Shaping a minibinder for a bacterial beta-propeller protein

A phenylalanine on a target strand sits at the heart of this site, offering its backbone to a binder strand and its ring to a binder helix and loop. The target is a PQQ-binding-like beta-propeller repeat protein from Bacteroides graminisolvens, and the binder has 91 residues. All structures and effects on binding described here come from computation rather than experiment.

Target sequence: MRVYAEAVLLRNQILFGCFNGKLYQIDPASGAIREVFQTDGSKHHYHRVYNDDGTFRGDFKLYGNDLAASERQILALGSILSTPCIVNGIIYLGDSNGCFYALRLTAP

Starting binder: GKQKVYARIQNFGNGNFSKEELKALIKIFQKVLEKVEEEVAGEEEVEVEIPVDDVDLSEEEKEELLYILRKNGKEPKSSDDIRFFYRVERN

This is the structural model for those sequences.
């Protein structure tokens, strides 16, 4: 898991965005981690880059032949590269695919 | 189950905003999200486009949004070209 920005707190939970375009929540009491949001780019492109276990696919060329093309493919995932901002329970974040989100996680 | 409600806009660059740009976007998207939640009362998954004029934005807010979009992405011709999208999801 690649994390490029700092984590933030929301109601005793730790939130952080990931290079893979997912937003994760950690319960600090238990250490449990769960995905709570995925950017639209990641919804469309995640499995082109990653296996189900979060490792890179074997047919995905991360380095070697064309680093710039690899970087463009990764950024199309809608990576979450900045620290999410929380105001009044609303999570604000931008992604590498040019989207800005205002997210509310409504109750279980 | 759980639901996620979010609003989004496209045409920003890499998601790195200045402090002042972020403040403006937060103000604007507070109004967008309020409009979204008025329009979506159900629990079903849905993605809907909201015209900018359906959000109660001042002319100053519209101009500020246009400035941010032009600086960070493809230039919309006017505020009428701005599209907000929202989505309701089940977990």
């Amino acid at each position: 898991m690649r994390v490029y920005a700092e984590a933030v707190l929301l109601r005793n939970q730790i939130l952080f965005g990931c290079f893979n375009g997912k937003l994760y929540q950690i319960d600090p009491a238990s250490g449990a981690i769960r995905e709570v949001f995925q950017t639209d780019g990641s919804k469309h492109h995640y499995h082109r880059v990653y296996n189900d276990d979060g490792t890179f696919r074997g047919d995905f060329k991360l380095y070697g032949n064309d680093l710039a093309a690899s970087e463009r493919q990764i950024l199309a995932l809608g990576s979450i590269l900045s620290t999410p901002c929380i105001v009044n329970g609303i999570i604000y974040l931008g992604d590498s695919n040019g989207c800005f989100y205002a997210l509310r996680l409504t109750a279980p | 189950g759980k639901q996620k409600v979010y609003a989004r806009i496209q045409n920003f660059g890499n998601g790195n905003f200045s402090k002042e740009e972020l403040k403006a976007l937060i103000k604007i998207f507070q109004k967008v999200l309020e409009k979204v939640e008025e329009e979506v009362a159900g629990e079903e998954e849905v993605e809907v486009e909201i015209p900018v004029d359906d959000v109660d934005l001042s002319e100053e807010e519209k101009e500020e949004l246009l400035y941010i979009l032009r600086k960070n992405g493809k230039e919309p011709k006017s505020s009428d070209d701005i599209r907000f999208f929202y989505r309701v999801e089940r977990n």

Each step changes the reference, meaning the best binder so far.

Step 1. Binder I9 pairs with target F100 through backbone hydrogen bonding. What does I9V do?

Result: Predicted binding is weaker, so I9 stays. Valine keeps the pairing, while binder K4 leaves target V36. The smaller side chain may fill the space less well.

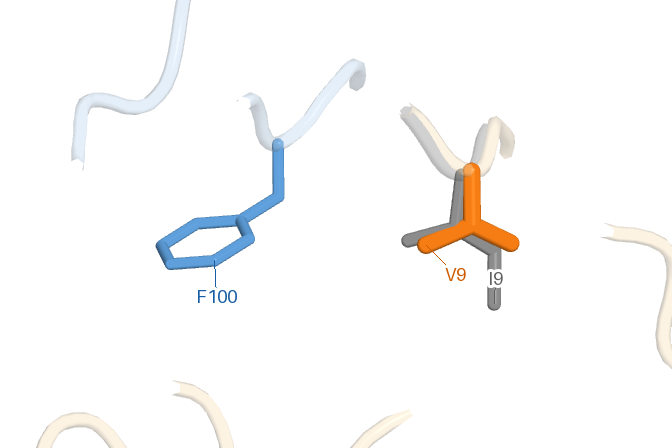
I9V beside target F100, with the old side chain gray, the new one orange and target residues blue. Only one of the repeated predictions is pictured each time, with dashes for its possible hydrogen bonds; some don't hold up in repeat predictions, and the text doesn't count them.

Step 2. Binder G15 grazes target G94 and D95, L22 rests on target C85 and F100, and E37 forms a salt bridge with target R104. How do G15P, L22I and E37Y fare?

Result: The set is predicted to be neutral and is dropped. Proline meets target G98, perhaps offsetting the lost salt bridge and the lost packing at position 22.

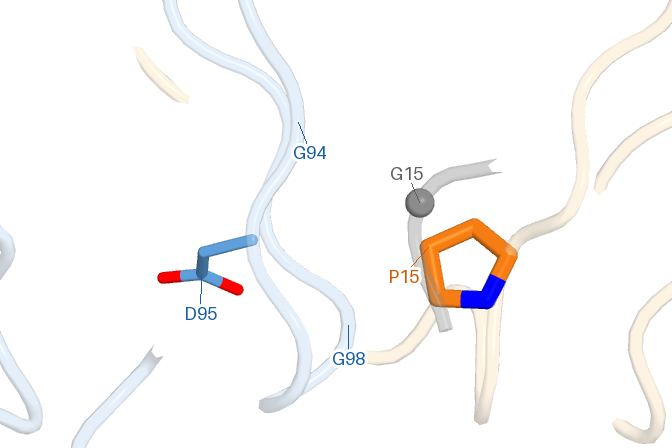
G15P with target G94, D95 and G98.

Step 3. On the binder's first strand, R8 lies against target Y101 and forms a salt bridge with target D40. What follows from R8L?

Result: The modelled interaction gets much stronger, and R8L is kept. Leucine still touches target Y101, while binder Q10 and R87 take over polar contact with target D40. Leucine probably suits the aromatic ring while freeing the acid for other partners.

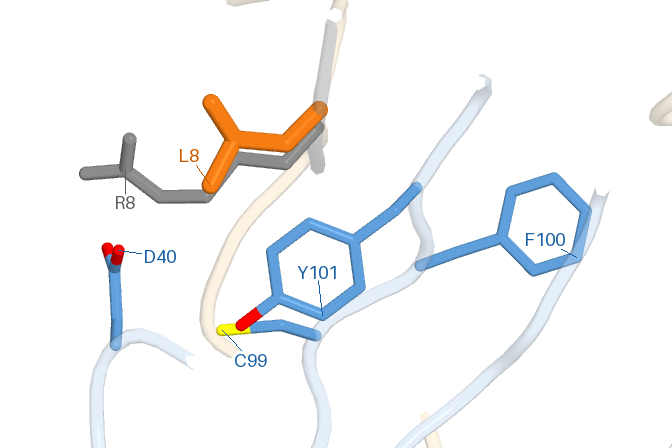
R8L with target D40, C99, F100 and Y101.

Step 4. Binder G15 lies in a loop near target D95, and Q30 on the helix brushes target V87, N88 and Y92. What about G15L with Q30K?

Result: The pair is expected to hurt badly and is discarded. Leucine meets target D95 and S96, but hydrogen bonds disappear between binder G13 and target G98, and between binder Q10 and target D40. The loop may be displaced, though neither change is isolated.

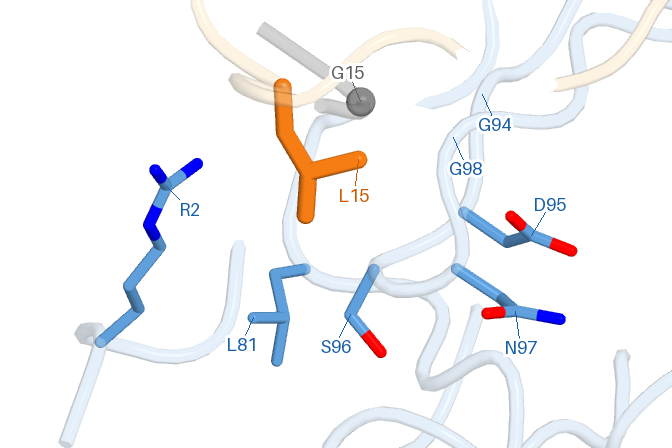
G15L with target G94, D95, S96, N97 and G98.

Step 5. Binder K2 touches target P108 near the like-charged R34, while binder I9 and L25 contact target F100. What happens with K2S, I9N and L25R?

Result: By the model, this design is far less likely to bind, and the reference stands. No reliable bound arrangement emerges. Polar groups beside target F100 are a plausible cause.

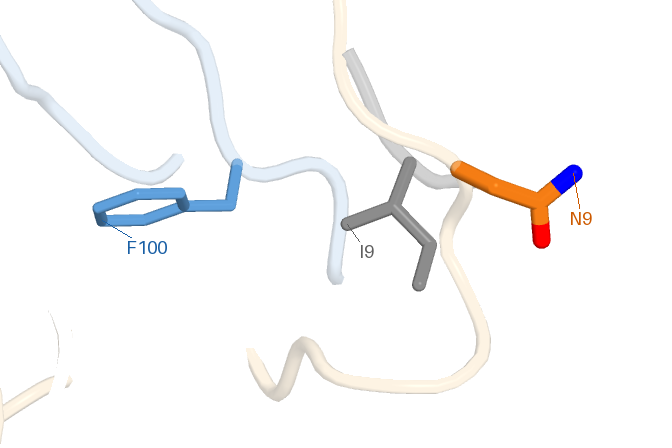
I9N beside target F100.

Step 6. The binder's terminal N91 has no lasting target contact. Does N91Q matter?

Result: Predicted binding is essentially unchanged, and N91 stays. Glutamine only skims target R34, apparently adding little.

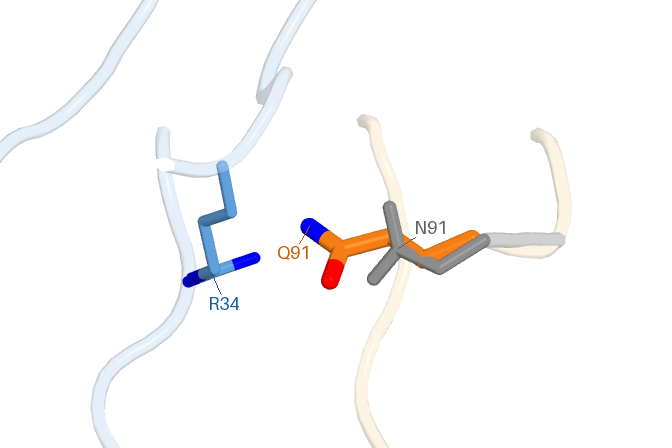
N91Q beside target R34.

Step 7. Binder F17 and L22 both rest on target F100, while Q30 lies near target Y92. How do F17E, L22I and Q30L perform?

Result: The modelled interaction gets much weaker, so none is kept. The binder shifts, with I22 still on target F100, E17 out of steady contact and L30 hardly engaged. Replacing an aromatic partner of target F100 with a charge may be the main cost.

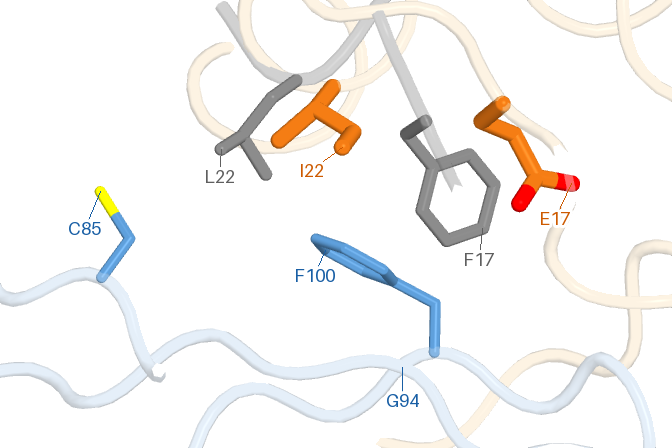
L22I and F17E with target C85, G94 and F100.

Step 8. Binder Q10 hydrogen-bonds to target D40 and touches target C99, while G15 grazes target G94. What do Q10L and G15L do together?

Result: The pair is predicted to be beneficial and joins the reference. The binder strand slips by one residue, so L10 replaces I9 as backbone partner of target F100, and L15 settles on target G94 and G98. Since G15L also appears in step 4, its value may depend on this new alignment.

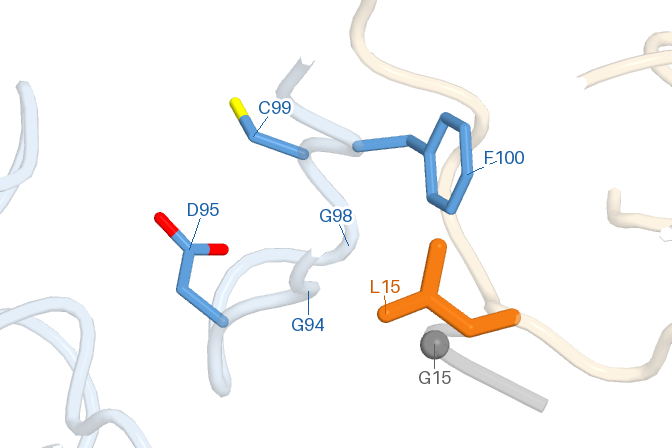
G15L near target G94, G98 and F100, with the old binder laid onto the new pose.

Step 9. Binder Q30 now hydrogen-bonds to target N88 and leans on target I90. What does Q30E do?

Result: The modelled interaction holds level, and Q30 stays. Glutamate makes the same contacts, probably because its shape is so similar.

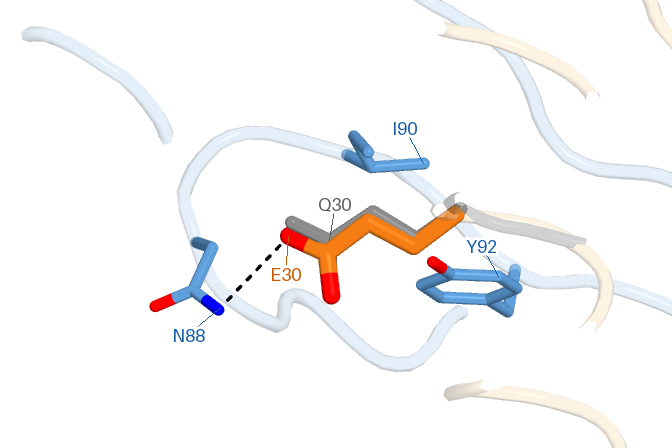
Q30E with target N88, I90 and Y92.

Step 10. Binder V48 has no regular target partner, and E89 forms a salt bridge with target K43. What comes of V48G and E89I?

Result: They are expected neither to help nor to hurt, and are set aside. Isoleucine reaches target F37 while binder E47 pairs with target K43, possibly compensating for the lost bridge.

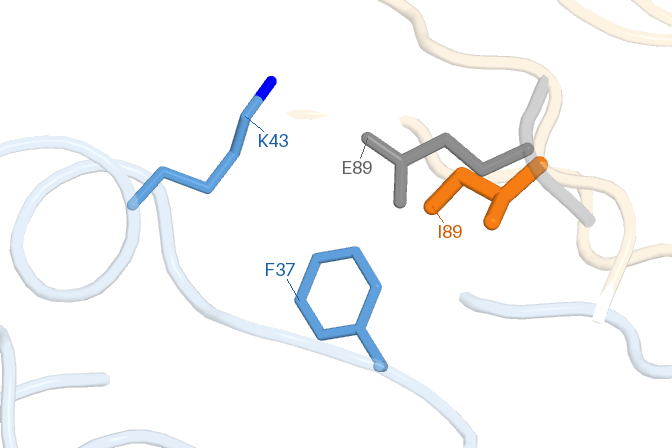
E89I with target F37 and K43.

Step 11. In the current pose, binder N91 touches target V36. How does N91Q fare here?

Result: It is predicted to be neutral, leaving the reference as it is. Glutamate simply preserves that contact.

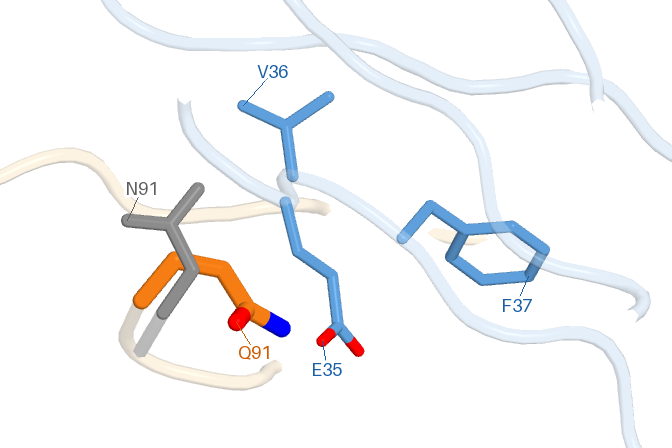
N91Q with target E35, V36 and F37.

Step 12. Binder Q30 contacts target N88 and I90, and E37 pairs with target R104. What if both are shortened, by Q30S and E37D?

Result: Predicted binding stays about the same, and neither is adopted. Aspartate keeps the salt bridge. Serine loses the hydrogen bond to target N88, suggesting that it contributes little.

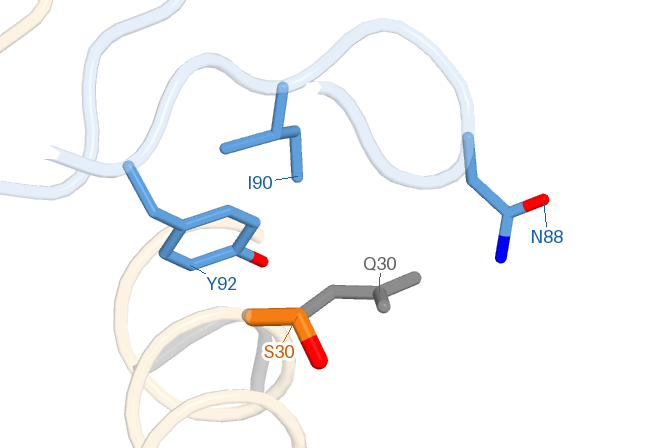
Q30S with target N88, I90 and Y92.

Step 13. Binder L10 pairs with the backbone of target F100. What does L10W do?

Result: The change is predicted to be deleterious, so L10 remains. The pairing survives, and the contacts offer no clear explanation, though tryptophan may be too bulky.

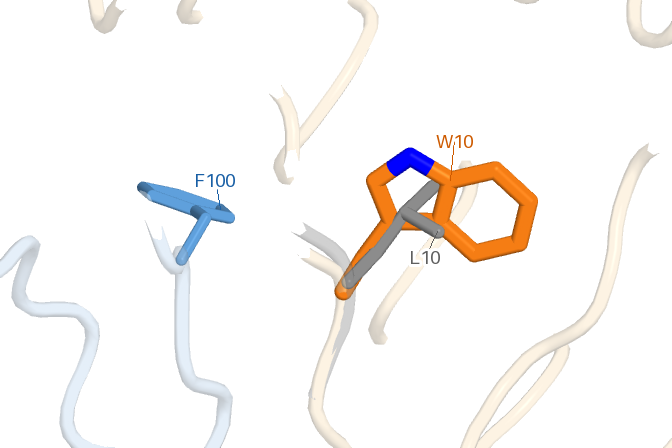
L10W beside target F100.

Step 14. Binder N11 rests on target C99, and E37 on target R104. What is the effect of N11E with E37D?

Result: By the model, binding is about equally likely, and the reference stands. E11 still meets target C99 and D37 keeps the salt bridge, which may explain the tolerance.

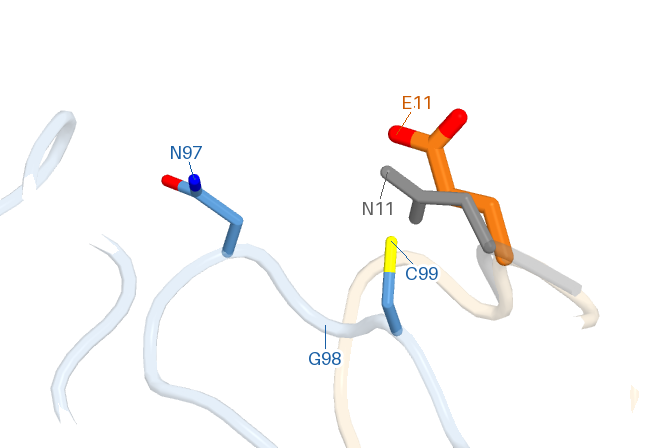
N11E with target N97, G98 and C99.

Step 15. Binder Q3 hydrogen-bonds to target Q25 and T106, while L25 now scarcely reaches target F100. What about Q3M and L25V?

Result: The modelled interaction hardly changes, and both are dropped. Methionine lies against target R34, V36 and L105, and valine against target F100. New packing may balance the lost hydrogen bonds.

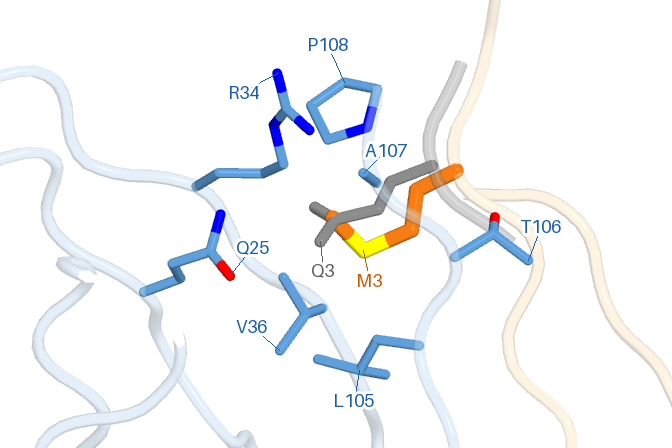
Q3M with target Q25, R34, V36, L105 and T106.

Step 16. Binder L22 touches target F100, F85 has no stable target contact, and N91 touches target V36. What follows from L22K, F85R and N91Q?

Result: Predicted binding is stronger, and all three are carried forward. R85 forms a salt bridge with target D40, K22 just brushes target C85, and Q91 stays on target V36. The bridge is a likely contributor, although F85R is not tested alone.

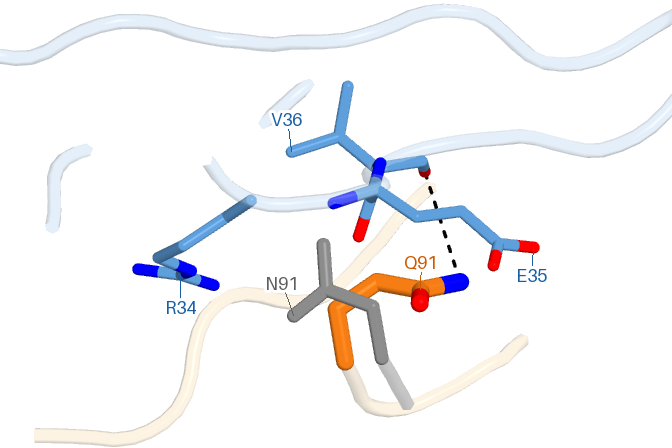
N91Q with target R34, E35 and V36.

Step 17. Binder Y6 pairs with and lies against target R104, while I26 nestles against target V87 and Y92. How do Y6E and I26E fare?

Result: Predicted binding is much weaker, and both are rejected. E6 gains a salt bridge with target R104, while E26 turns to target N88. Losing the helix's hydrophobic packing may outweigh these polar gains, but the two effects cannot be separated.

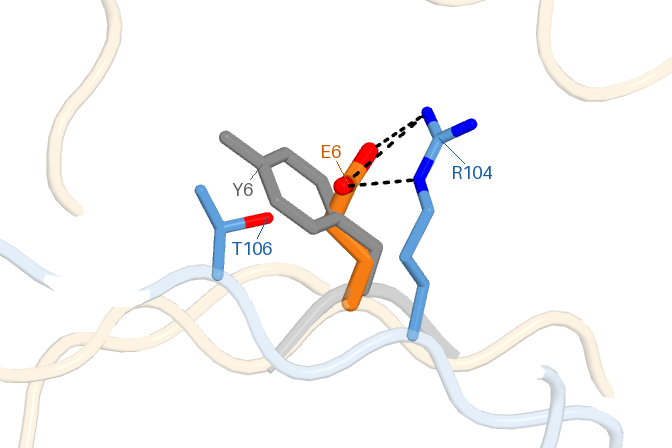
Y6E with target R104 and T106.

The best design comes from step 16 and carries R8L, Q10L, G15L, L22K, F85R and N91Q. Its predicted binding is far stronger than the starting binder's.

Final binder: GKQKVYALILNFGNLNFSKEEKKALIKIFQKVLEKVEEEVAGEEEVEVEIPVDDVDLSEEEKEELLYILRKNGKEPKSSDDIRFRYRVERQ

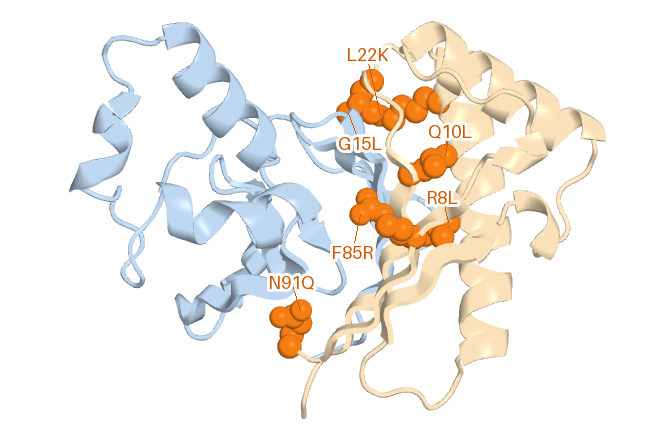
The final complex, with the target pale blue, the binder pale orange and side chains that differ from the start as orange spheres.

The predictions favor a binder strand that extends the target's sheet, with binder positions 4, 6, 8, 10 and 12 pairing along target T106 to G98. Leucine is favored at binder position 8, and jointly at 10 and 15. The favored binder also keeps aromatic F12, F17 and F29 around target F100, and aliphatic I26 and L33 over target V87, I90 and Y92. At the rim, arginines at binder positions 85 and 87 complement target D40, and either acid at 37 suits target R104. Binder positions 3, 11, 30, 89 and 91 tolerate some variety.

The predictions disfavor valine at binder position 9 and tryptophan at 10. They also argue against charges at binder positions 17, 25 and 26, which face the target's hydrophobic surface, though that evidence comes only from combined changes.